# Nanobody substitutions against an LpdD-like protein

The target is an LpdD-like chaperone-like domain-containing protein from Lactobacillaceae.

Target sequence: MHVKTLASTEQTVQFAVTETDYTMHLKLERQTSDLLIQIIGGDVPHYGVITTVDKTGKALTTALPSRPGHVHQEKVLIDQVLKTVKPLITNNAVLVSGMHVNEITPAQMRAAMPMAHELGVALAKWLKAHPDQTQVVTYAK

Starting nanobody (VHH), numbered sequentially along the chain: QVQLQESGGGLVQPGGSLRLSCAASGFTFSRYTMNWVRQAPGEGREWVSSIFWYGGLTYYADSVKGRFTIARDNVKNTLYLLMDSLKSDDTAVYYCARADGFAYEDLEAMDSWGQGTQVTVSS

All structures and binding outcomes described here are computed rather than measured.

## 1. F52W

In the binder's CDR2 loop, F52 rests against target V76. With F52W, predicted binding is much weaker, and the variant cannot be placed reliably on the target. The larger indole ring probably needs more room than this position offers.

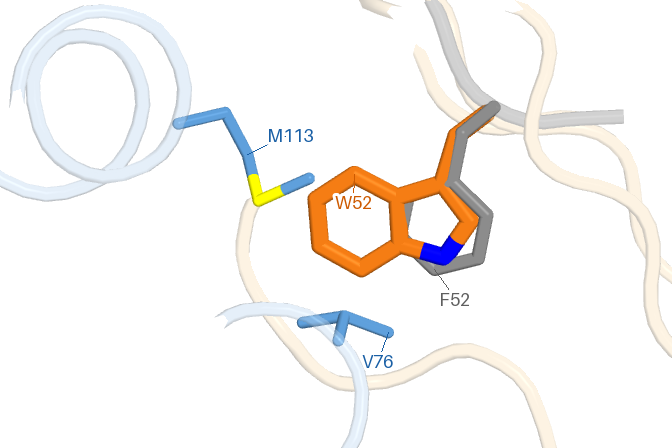
F52W beside target V76 and M113, with the old side chain in gray, the new one in orange and target residues in blue. Throughout, dashed lines are the polar contacts of just the one model drawn; only those that persist from model to model count as bonds in the text.

## 2. Y59W

Y59W replaces a CDR2 tyrosine that touches target V76 and hydrogen bonds to target D79. The substitution is computed to be highly unfavorable, and no dependable complex emerges. Tryptophan is still aromatic, but it is bulkier and lacks the hydroxyl that presumably reaches the aspartate.

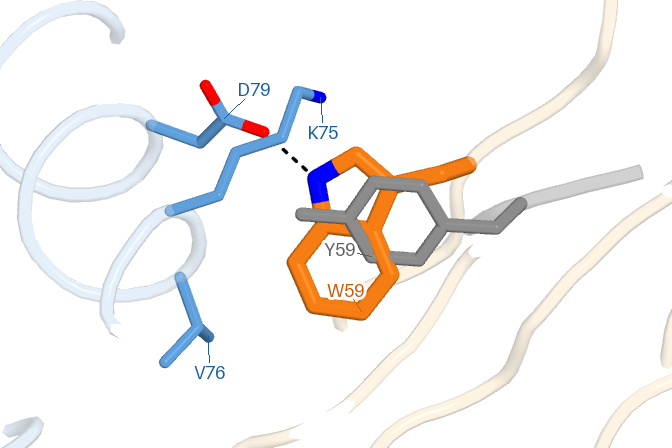
Y59W with target K75, V76 and D79.

## 3. L57K

L57K puts a positive charge in CDR2, where leucine lies against target D79 and K83. Predicted affinity decreases sharply, leaving the binding mode uncertain. Although lysine could in principle pair with D79, repulsion from K83 and the loss of nonpolar packing may outweigh that attraction.

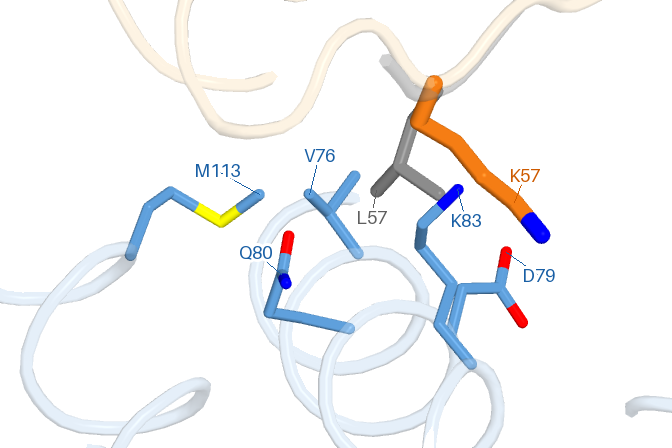
L57K overlaid on the earlier design's pose, near target D79, Q80 and K83.

## 4. F102N

In the binder's CDR3 loop, F102 sits among target Q73, M109, A112 and M113. The F102N variant is far inferior by the score and has no well-defined placement. A short, polar amide is probably a poor match for this largely hydrophobic patch.

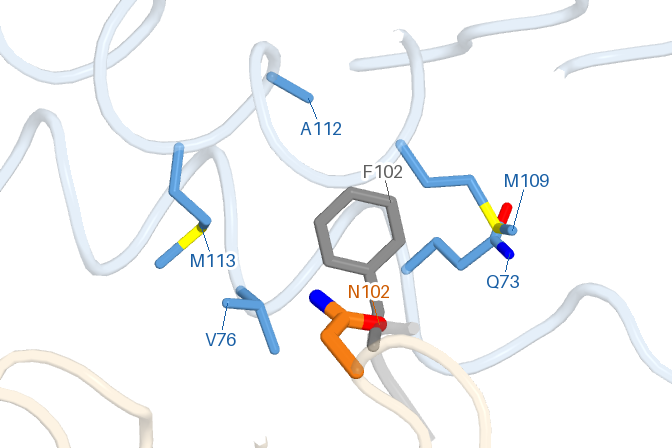
F102N superimposed on the earlier pose, with target Q73, M109, A112 and M113.

## 5. G55W

G55W adds a large side chain to a CDR2 glycine whose backbone hydrogen bonds to target K83. Predicted binding is greatly reduced, with no trustworthy bound structure. Tryptophan may crowd the target or distort a loop shape that glycine adopts easily.

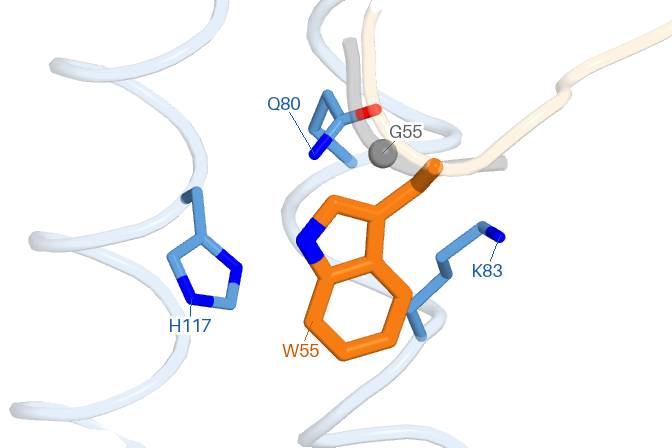
G55W near target Q80, K83 and H117.

## 6. F52I

F52I exchanges the CDR2 ring that contacts target V76 for a branched aliphatic side chain. Predicted affinity increases greatly, and this variant replaces the start as the best design so far. I52 still touches V76, while binder F102 gains contact with target L77 and binder E105 with target H72. The smaller residue plausibly lets CDR3 settle closer to the target.

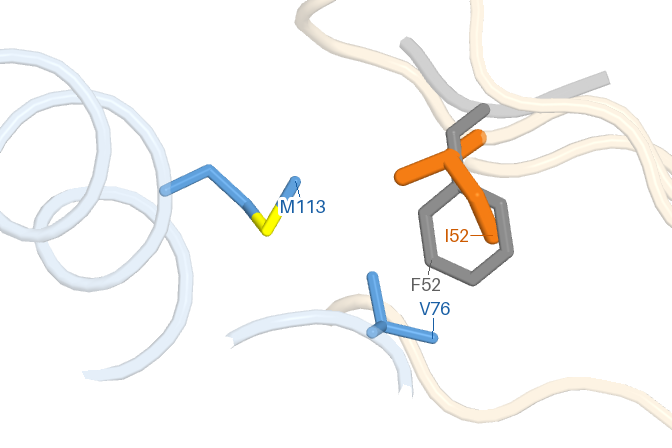
F52I with target V76 and M113.

## 7. F102M

F102M alters the CDR3 residue that now contacts target Q73, V76, L77, A112 and M113. Predicted binding is essentially unchanged, and F102 is retained. Methionine reaches the same residues, suggesting that hydrophobic bulk matters more here than aromaticity.

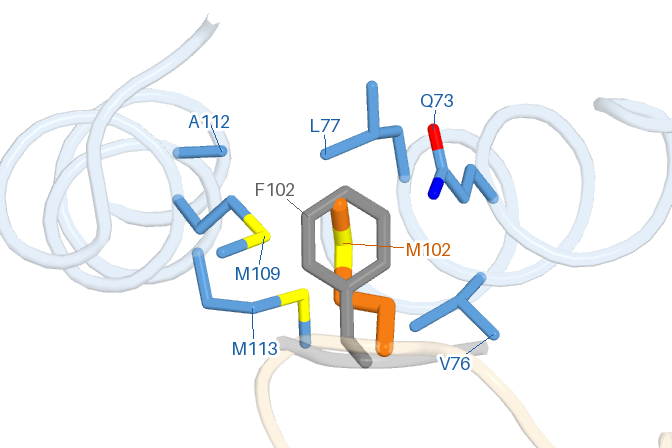
F102M among target Q73, V76, L77, M109, A112 and M113.

## 8. Y54N

Y54 of CDR2 spans target Q80, M113, P114 and H117. After Y54N, predicted binding is far weaker than for the best design so far, and the complex is poorly defined. Asparagine is probably too small and polar to cover the helical surface beneath the tyrosine ring.

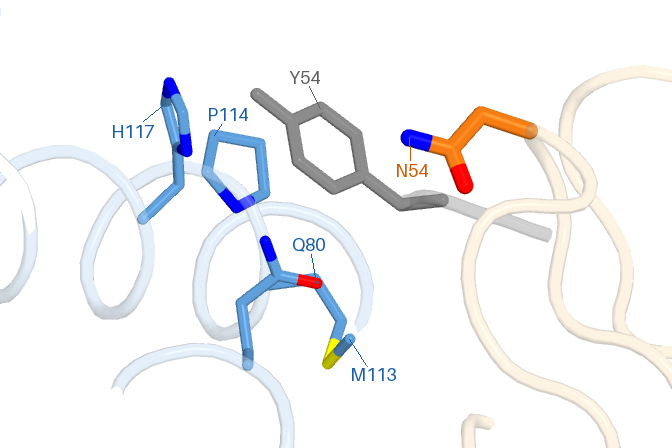
Y54N laid onto the earlier pose, beside target Q80, M113, P114 and H117.

## 9. F102R

F102R introduces a long, charged side chain where the CDR3 phenylalanine meets target Q73, V76, L77, A112 and M113. This step is computed to be strongly unfavorable and yields no reliable binding geometry. Arginine has ample size, so the likely difficulty is burying its charge among mostly nonpolar neighbors.

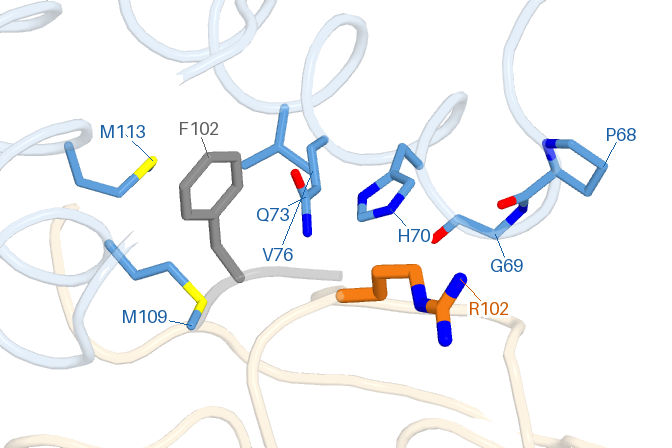
F102R overlaid on the earlier pose, with target residues including H70, Q73, V76, M109 and M113.

## 10. Y104W

Y104 in CDR3 hydrogen bonds to target H72 and lies against H72, K75 and V76. Y104W is inferior by the score, so tyrosine stays. The tryptophan keeps contact with K75 and V76 and forms hydrogen bonds with target Q73, including through its backbone, but loses H72. The new bonds apparently do not make up for that loss.

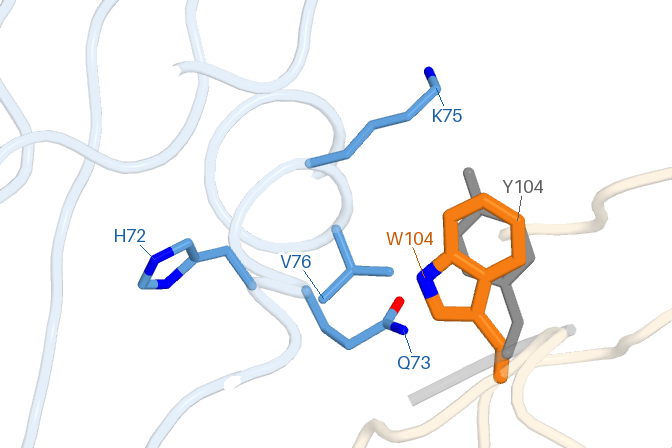
Y104W with target H72, Q73, K75 and V76.

## 11. L57Y

L57Y places a phenol at the CDR2 position now touching target D79, Q80 and K83. Predicted affinity decreases steeply, and the variant's placement is uncertain. The added length or polarity may be hard to accommodate, though there are no dependable contacts to show how.

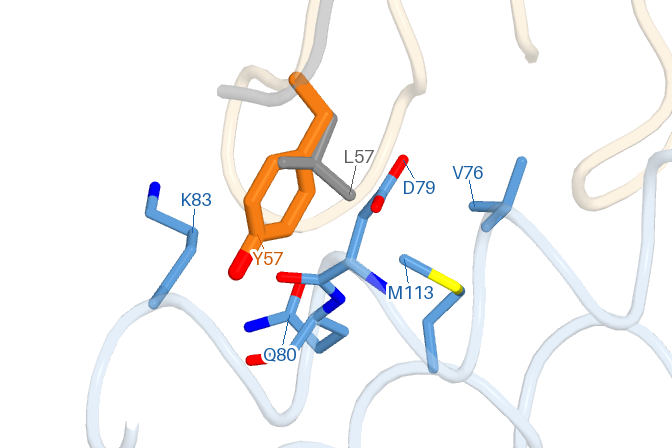
L57Y superimposed on the earlier pose, near target D79, Q80, K83 and M113.

## 12. L57F

L57F gives the same CDR2 position, against target D79, Q80 and K83, a phenyl ring. Predicted binding is about the same as for the best design so far, which keeps leucine. F57 preserves those contacts and reaches target M113. Elsewhere, binder D100 gains contact with target P106, while binder Y59 loses its packing against D79. Since a ring is tolerated, the hydroxyl is the likely liability in L57Y.

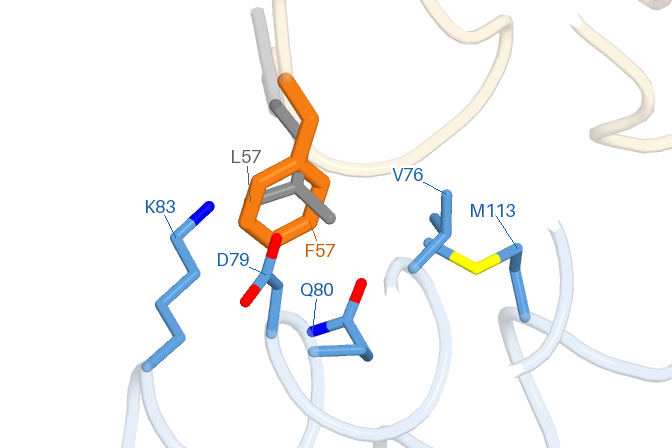
L57F with target V76, D79, Q80, K83 and M113.

## 13. E105P

E105P changes a CDR3 glutamate that touches and hydrogen bonds to target H72. Predicted binding is severely reduced, and no convincing complex is obtained. Proline both removes the carboxylate and restricts the backbone, and either effect could be responsible.

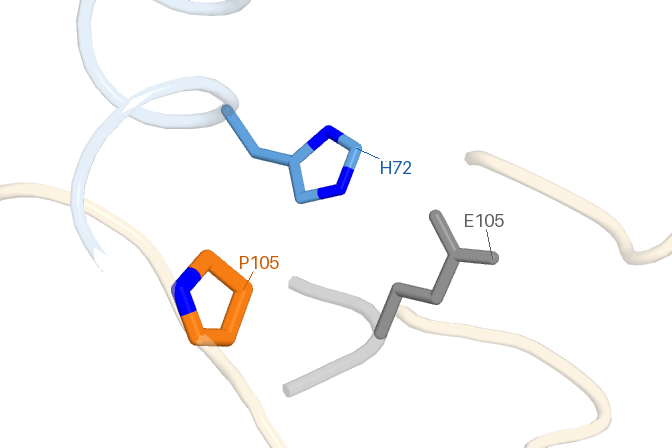
E105P laid onto the earlier pose, beside target H72.

## 14. W53Y

W53 of CDR2 leans on target R110, M113 and P114. With W53Y, predicted binding is improved, and the substitution joins F52I in the best design so far. Y53 gives up P114 but stays against R110 and M113, and it hydrogen bonds to the target backbone at M109, R110 and M113. These polar contacts probably more than repay the loss of ring area.

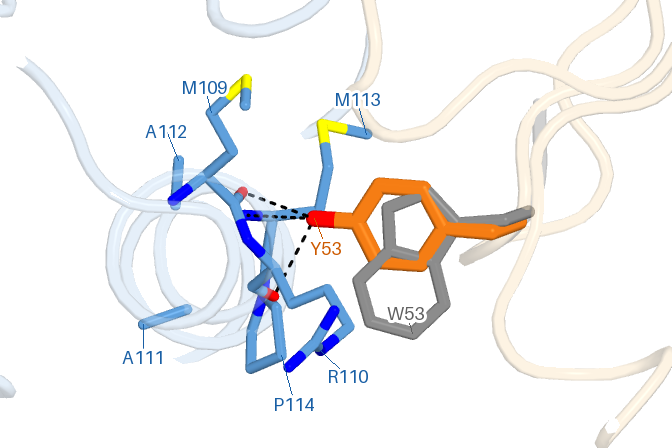
W53Y alongside target residues M109 to P114.

## 15. I52F

I52F restores the starting phenylalanine, now next to Y53, where the CDR2 isoleucine contacts target V76 and M113. The variant is far inferior by the score, and I52 is kept. F52 touches the same residues, but binder Y53 loses its hydrogen bond to the M113 backbone, and binder D100 loses a salt bridge with target R110. As in step 6, bulk here seems to affect how other binder residues are seated.

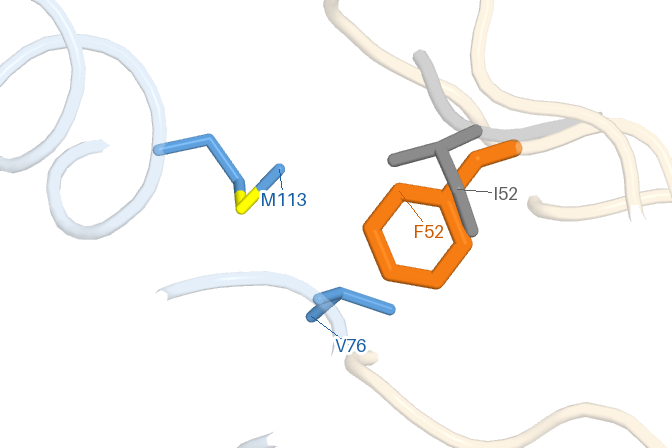
I52F with target V76 and M113.

## 16. R31D

R31D reverses the charge of a CDR1 residue that lies against target R110. Predicted affinity increases, and the substitution is carried forward. D31 also contacts R110, and binder F102 gains contact with target M109. Relief of repulsion between the two arginines is the likely explanation, as D31 forms no salt bridge of its own in the model.

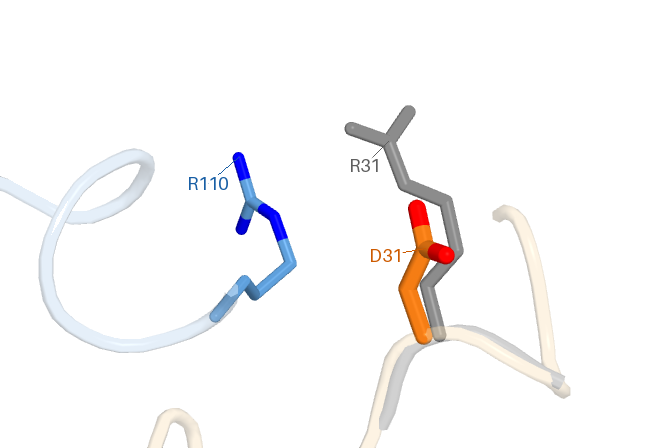
R31D beside target R110.

## 17. Y59T

Y59T keeps a hydroxyl but removes the ring of the CDR2 tyrosine, which contacts target V76 and D79 and hydrogen bonds to the latter. The substitution is computed to be very unfavorable and is not kept. No reliable placement results, probably because threonine is too short to cover V76 or bring its hydroxyl to D79.

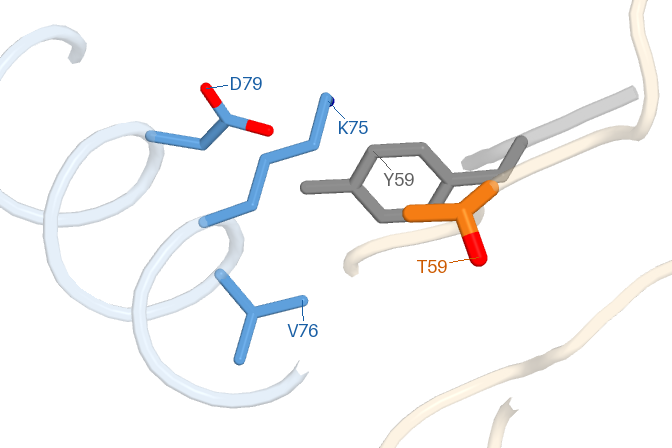
Y59T with target K75, V76 and D79.

## The final design and the target's preferences

The best design overall comes from step 16 and carries R31D, F52I and W53Y. Its predicted binding is much stronger than that of the start, and its interface is modelled with confidence.

Final sequence: QVQLQESGGGLVQPGGSLRLSCAASGFTFSDYTMNWVRQAPGEGREWVSSIIYYGGLTYYADSVKGRFTIARDNVKNTLYLLMDSLKSDDTAVYYCARADGFAYEDLEAMDSWGQGTQVTVSS

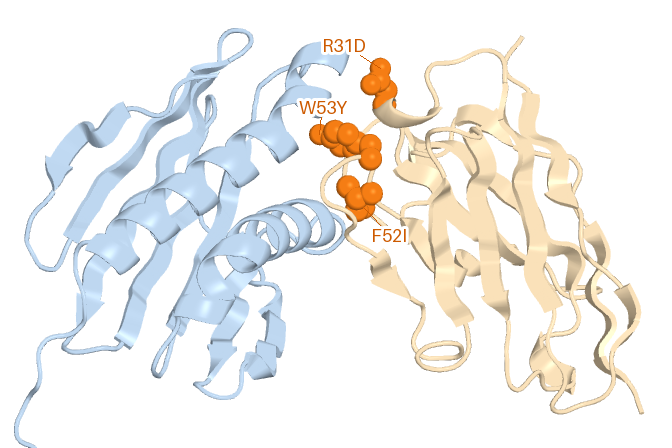
The whole final complex, with the target in pale blue, the binder in pale orange and side chains that differ from the start as orange spheres.

The predictions favor a binder whose CDR2 and CDR3 cover the helical surface around target V76 and M113. Binder position 52 does best with a compact hydrophobic residue, isoleucine. Position 102 needs a sizeable nonpolar side chain, either phenylalanine or methionine, and position 57 accepts leucine or phenylalanine.

Around this core, tyrosines are preferred: binder Y53 bonds to the target backbone, Y54 covers target P114 and H117, Y59 reaches target D79, and Y104 shares target H72 with binder E105. Binder G55 presents its backbone to target K83. Near target R110, acidic residues are favored, with binder D31 alongside it and D100 forming a salt bridge, although position 100 is never varied.

The predictions argue against bulky rings at binder position 52, tryptophan at 55, 59 or 104, and short polar replacements for Y54 or Y59. They also disfavor polar or charged groups at 57 and 102, proline at 105, and a positive charge at 31 facing target R110.